Student: The target comes from a Thermodesulfobacteriota response regulator with CheY-like receiver, AAA-type ATPase and DNA-binding domains: MSARTILIIEDEMHMRRFLGTLFEMAGFEPLLARNGEEGIKAARTRKPGIILLDMMMPRQGGLVTYRQLKTEPDLAAIPVVVLSGVPRDTALHALPMLSAIHGFPLSEPEAYLEKPPKPDELVPLIERIMLERDAARAGNNTLPAP

The starting binder is an antibody Fv: VH: DVQLQESGPSLVKPSQTLSLTCSVTGDSVTRHFWSWIRKFPGNRLEYMGYVSSSGSIYYNPSLKSRISITRDTSKNQYYLDLNSVTTEDTATYYCANSTGGYWGQGTLVTVSA VL: DIVLTQSPATLSVTPGNSVSLSCRASQSVSDNLHWYQQKSHESPRLLIKFASLRESGIPSRFSGSGSGTDFTLSINSVETEDFGMYFCQQKISDPTTFGGGTKLEIK

Predicted starting complex, target first:
Amino acid sequence: MSARTILIIEDEMHMRRFLGTLFEMAGFEPLLARNGEEGIKAARTRKPGIILLDMMMPRQGGLVTYRQLKTEPDLAAIPVVVLSGVPRDTALHALPMLSAIHGFPLSEPEAYLEKPPKPDELVPLIERIMLERDAARAGNNTLPAP
Amino acid sequence: DVQLQESGPSLVKPSQTLSLTCSVTGDSVTRHFWSWIRKFPGNRLEYMGYVSSSGSIYYNPSLKSRISITRDTSKNQYYLDLNSVTTEDTATYYCANSTGGYWGQGTLVTVSA
Amino acid sequence: DIVLTQSPATLSVTPGNSVSLSCRASQSVSDNLHWYQQKSHESPRLLIKFASLRESGIPSRFSGSGSGTDFTLSINSVETEDFGMYFCQQKISDPTTFGGGTKLEIK
């Protein structure tokens, strides 16, 4: 999966379209989804190289969407970066608890960033994650660890 | 400024291969997704496929057995080959970046005996 | 494939009046709907990306709205240079598809 396609799952219109423009300018093909249902459907059809997920989505829940992305066999290998308005420690505690309560083992996201994201930190992070994934799939471990 | 320019023959015989070149100036062919799109008589647009910034390829399933898209990063060009053409492949062919902000001028290719 | 249905097929307008062009998708495309203008003998020109974001250099009389399945391109106070074809495009599902177009012509 070396294509530079990024799926952005974000319910707030201005942030969603801002992120779309940001990654378009960075040479990605952005795909925008307003909620988890649209996001899952887009992931199934387009198999993006990476997913940027807003954990603060009401009703559909970022955690519910994350669980679905990681439990569906054809989607589980797609790296997920989480954006959230809650502190990192709070969000990361919720994932293990949700896994234990529902009996579903969930891996941690590739990265977690607080909103509002800084563009000069977000884009390089996304590029690094994709580069490391491509190196791991090729069996090449020469890329430096963060 | 980014500019795209299609080049290739304007007339191709049925059963032959249609071959077009897109020359890109003002940006690198490795920075974006680059597409081929064609417009049939009657104003119908068809997306043919792309080469990604990383070199990955996508083809429209309707063309998959006949289409090839390649690129040459040293010449900053990418290419379209469409095999086994028929008169139904008569169209104006455009190269474009996949965001749609930059298009070539288009080249009319007529398939006729 | 996602089908984009544009209406009307032809729209006749006197310069100075405002118009709205419709694009309906056969299933949700979220915000991944883009609008193009194509004048005779020219290449398509991107007007609106992601349903509502005007491309750089596009006059403010052009605006887009909608999300999901129903989208509108509005042209406030049409000018003579606005006549031509208008196409919508979805980019959420492969293959990406275009609508059949709306011809905007002088009344």

How does it sit?

Tutor: All structures and binding effects here are computed estimates awaiting experimental confirmation. Numbering is sequential along each chain; HC and LC mark the antibody's heavy and light chains, and unprefixed residues are the target's.

The LC makes most of the contacts. LC D31 forms salt bridges with R16 and R17, LC S30 and LC N32 hydrogen-bond to the backbone of L32, and LC F50 rests against G20, P30 and L32. HC F33 lies against R4 and E29.

Student: In the first trial, will LC I92->V let the binder engage the target more strongly?

Tutor: No, less strongly, by prediction. In CDR-L3, isoleucine nestles against L31 and A42, whereas the shorter valine only grazes them, suggesting that nonpolar reach matters. LC F50 also loses its backbone hydrogen bond to R17. The starting design remains the template, the best design so far.

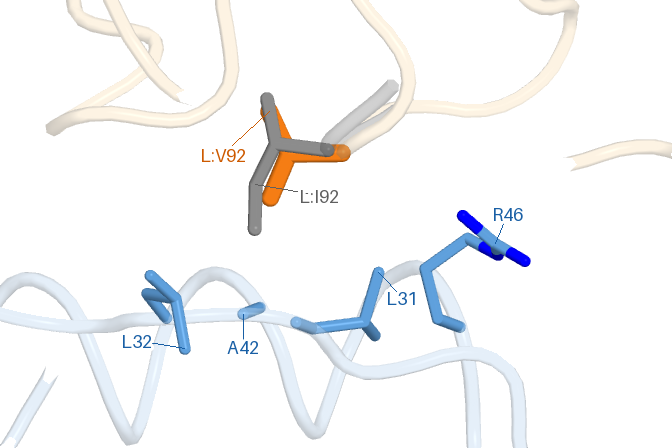
LC I92->V near L31, L32, A42 and R46, with the old side chain gray, the new one orange and target residues blue. Each close-up shows one of several predicted models, with close polar atoms joined by dashes; the text goes by what most predictions agree on, which may be fewer bonds.

Student: True or false: the HC S52->D variant binds less tightly than the template.

Tutor: True, it is predicted to bind far less tightly. This CDR-H2 serine only brushes A3, while the aspartate meets L32 in a different binding pose. The added charge may be hard to accommodate in the original arrangement.

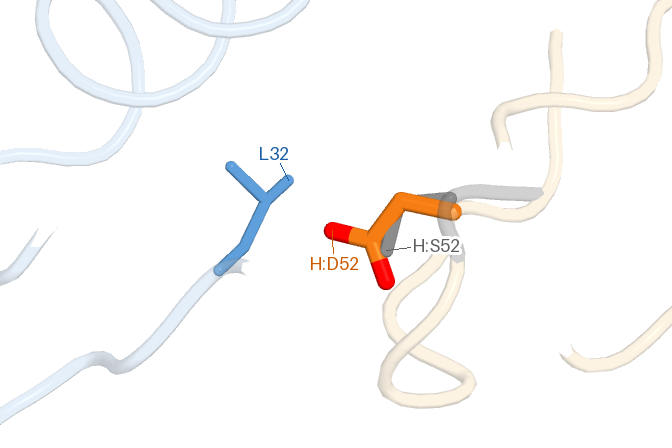
HC S52->D beside L32, with the old binder laid onto the new pose.

Student: Briefly: HC W34->Y and binding?

Tutor: It improves predicted binding and joins the template. Neither aromatic residue at this CDR-H1 position keeps steady contact with the target, so the contacts don't explain the gain.

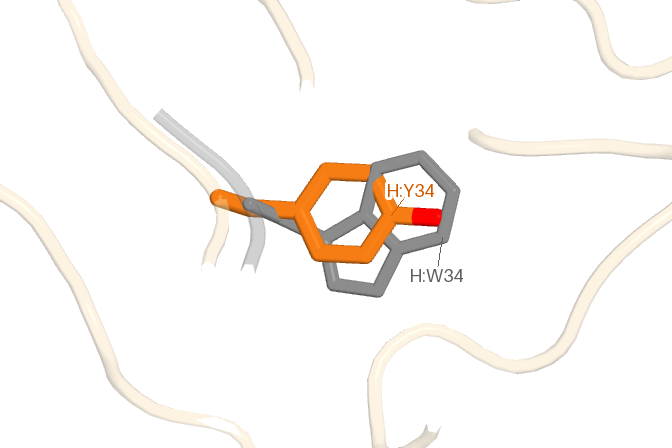
HC W34->Y, with no target residue close enough to draw.

Student: What's the binding outcome of LC S52->M?

Tutor: A large predicted reduction. The CDR-L2 serine hydrogen-bonds to R17; methionine instead leans against M13 and R17. Nonpolar bulk seems a poor replacement for that polar bond, and serine stays.

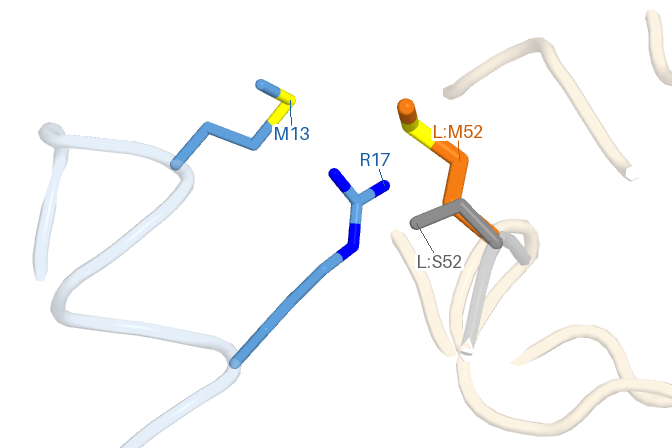
LC S52->M beside M13 and R17.

Student: Will LC S30->E with LC L53->Q make the binder engage more strongly?

Tutor: No, far less strongly in the prediction. In the template, LC S30 hydrogen-bonds to E38 and the backbones of L32 and R34, while LC L53 lies along R17. The variant cannot be placed reliably. Glutamate might repel E38, but this trial cannot separate the substitutions.

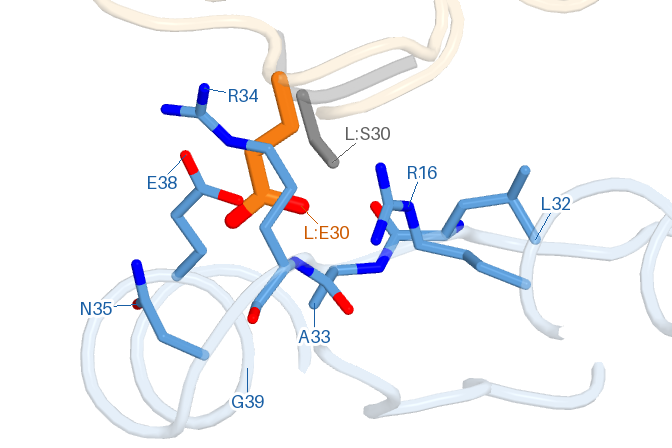
LC S30->E near L32, R34 and E38, with the variant laid onto the earlier pose.

Student: True or false: combining HC S53->H and LC L53->Y loosens binding.

Tutor: True, computed binding is much weaker. HC S53 originally skims R4 and G27, and LC L53 contacts R17. The larger rings might crowd these sites, but the variant's pose is too uncertain to tell. Neither is kept.

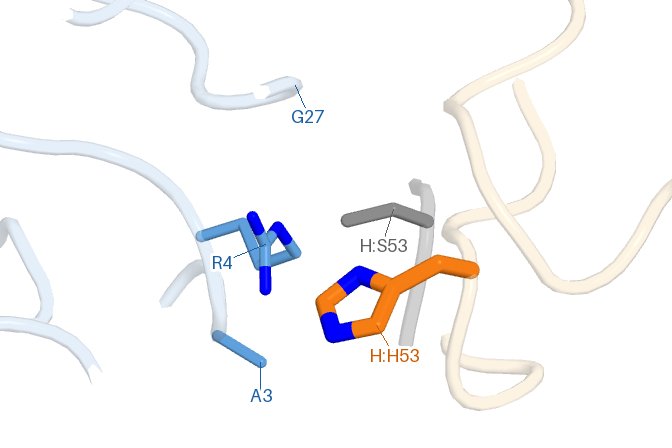
HC S53->H near A3, R4 and G27.

Student: Briefly: LC S30->M and binding?

Tutor: It sharply impairs predicted binding, and no dependable pose emerges. Methionine lacks the hydroxyl that suits this CDR-L1 site beside E38 and the target backbone. Both replacements tried here are longer than serine, suggesting a need for something small and polar.

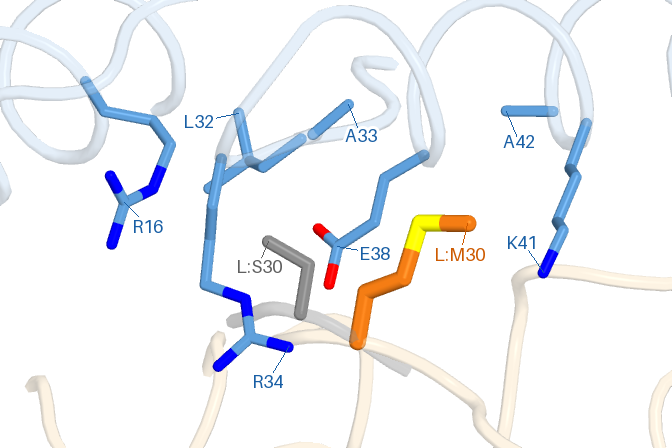
LC S30->M near L32, R34 and E38.

Student: What's the binding outcome of LC S93->E?

Tutor: A predicted improvement, carried into the template. The CDR-L3 serine lightly touches R46; glutamate grazes K41, T45 and R46. No salt bridge appears, though a negative charge plausibly suits this positive stretch of helix.

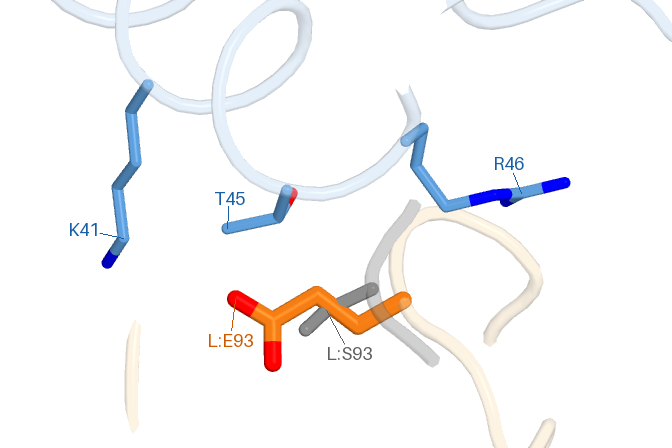
LC S93->E near K41, T45 and R46.

Student: Will LC A51->V plus LC T96->K let the binder engage more strongly?

Tutor: Yes, more strongly by prediction, and both enter the template. Valine settles against R17, which alanine hardly reaches. Threonine has no stable target contact, whereas lysine forms a salt bridge with E29, despite lying near the positive R46. HC S53 also gains a hydrogen bond to the G27 backbone. Either substitution, or both, could be responsible.

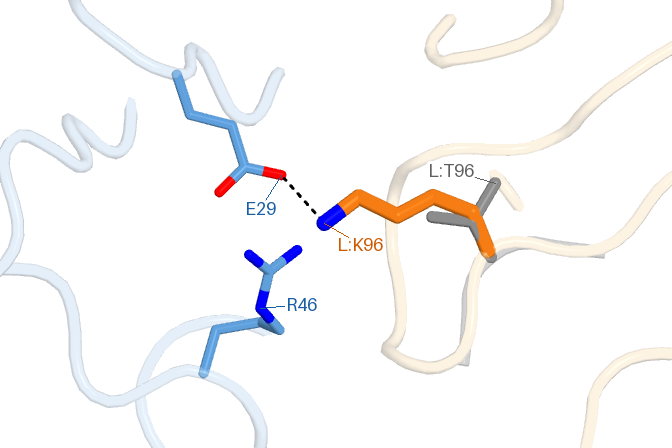
LC T96->K near E29 and R46.

Student: True or false: HC F33->K with LC I92->H binds less tightly than the template.

Tutor: True, it is expected to bind far less tightly. The template's phenylalanine lies against R4 and E29, and its isoleucine contacts L31 while making a backbone hydrogen bond to R46. The variant has no trustworthy pose. Losing hydrophobic packing may explain the drop, though each substitution's share is unknown.

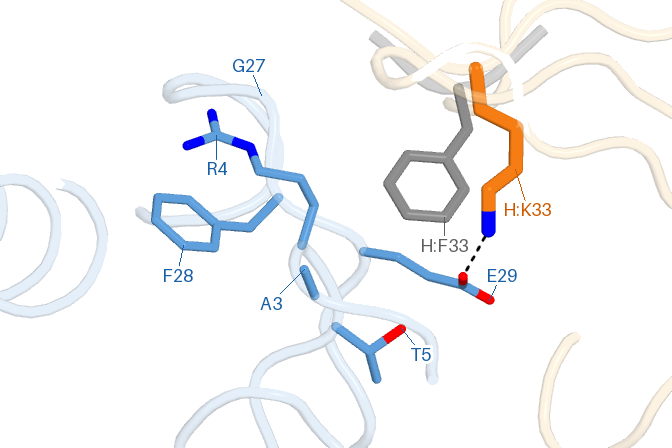
HC F33->K near R4, G27 and E29.

Student: Briefly: HC T99->L and binding?

Tutor: Essentially no predicted effect. Both side chains rest against E24 from CDR-H3, so the extra bulk apparently adds little. The template keeps threonine.

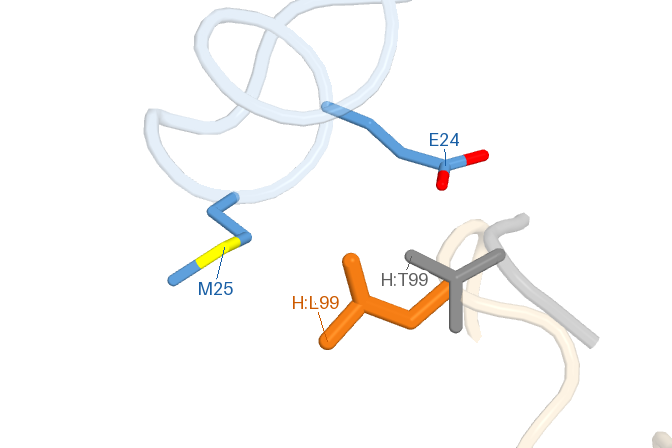
HC T99->L beside E24 and M25.

Student: What's the binding outcome of LC D31->E with LC S52->D?

Tutor: A large computed reduction. LC D31 bridges both R16 and R17 and touches L32; glutamate keeps only the R16 bridge and leans on R34. The new aspartate replaces serine's hydrogen bond to R17 with a salt bridge. Meanwhile, LC F50 loses its packing against G20 and E24, as does LC V51 against R17. Together, the substitutions seem to disturb the fit along this helix despite complementing its arginines.

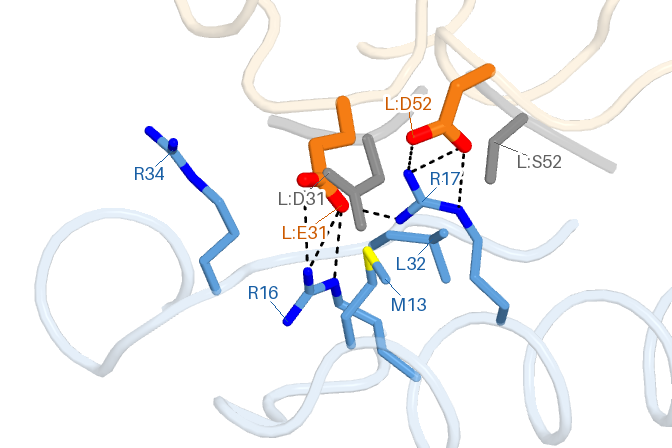
LC D31->E and LC S52->D near R16, R17, L32 and R34.

Student: Will LC D31->G and LC K96->P strengthen engagement?

Tutor: No, predicted engagement is far weaker. The salt bridges to R16, R17 and E29 vanish: glycine merely brushes F18, and proline makes no lasting contact. The pose shifts, HC F33 loses its packing against R4, and HC S53 loses its hydrogen bonds to R4 and G27. Removing charge pairs at both sites probably contributes.

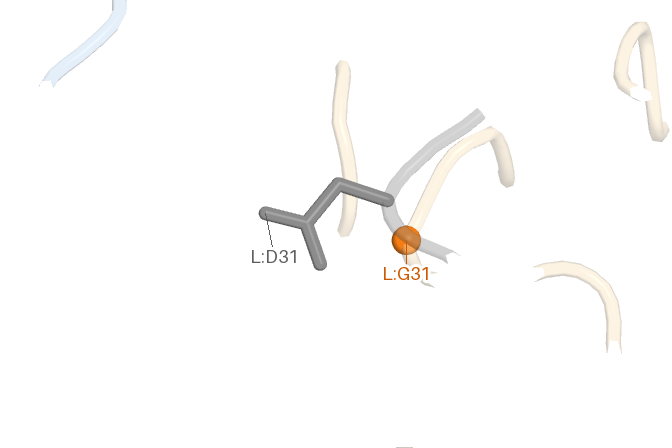
LC D31->G, with the old binder laid onto the new pose and no target residue close enough to draw.

Student: True or false: the HC S54->D variant binds less tightly than the template.

Tutor: False; predicted binding is roughly equal. Serine hydrogen-bonds to the S2 backbone, while aspartate bonds to the A3 backbone and rests against R4. It looks like an even trade, and serine stays.

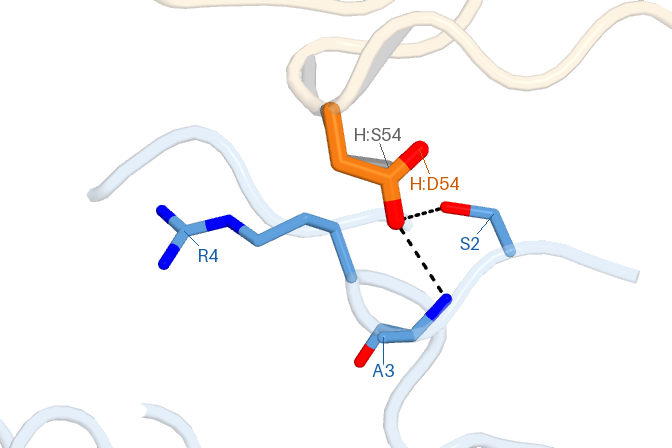
HC S54->D near S2, A3 and R4.

Student: Which design is best overall?

Tutor: The one carrying HC W34->Y, LC A51->V, LC S93->E and LC T96->K. It has a confidently modelled interface and is predicted to bind far better than the start: VH: DVQLQESGPSLVKPSQTLSLTCSVTGDSVTRHFYSWIRKFPGNRLEYMGYVSSSGSIYYNPSLKSRISITRDTSKNQYYLDLNSVTTEDTATYYCANSTGGYWGQGTLVTVSA VL: DIVLTQSPATLSVTPGNSVSLSCRASQSVSDNLHWYQQKSHESPRLLIKFVSLRESGIPSRFSGSGSGTDFTLSINSVETEDFGMYFCQQKIEDPKTFGGGTKLEIK

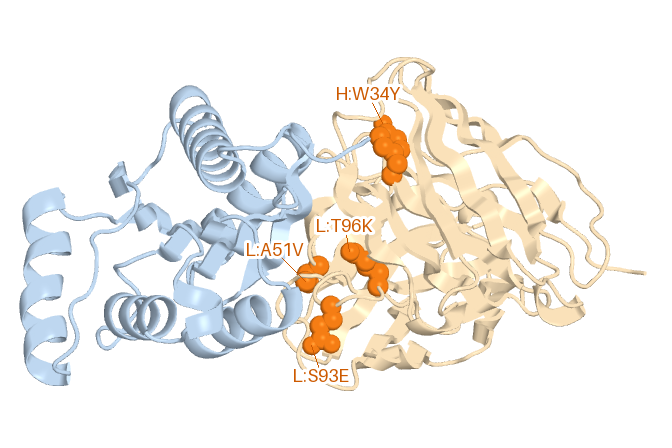
The final complex, with the target pale blue, the binder pale orange and side chains that differ from the start as orange spheres.

Student: What does this target want from a binder?

Tutor: The predictions favor small hydrogen-bonding serines at LC 30, facing E38 and the L32 backbone, and at LC 52, facing R17. They also favor isoleucine's reach at LC 92 against L31, glutamate at LC 93 near K41 and R46, and tyrosine at HC 34.

Paired trials give less direct support for aspartate at LC 31 bridging R16 and R17, valine at LC 51 and leucine at LC 53 against R17, lysine at LC 96 opposite E29, and phenylalanine at HC 33. Aromatic LC F50 packs broadly, though no trial tests it.

The predictions argue against long side chains at LC 30, methionine at LC 52, aspartate at HC 52, and new charge pairs that come at the cost of the close packing around R17.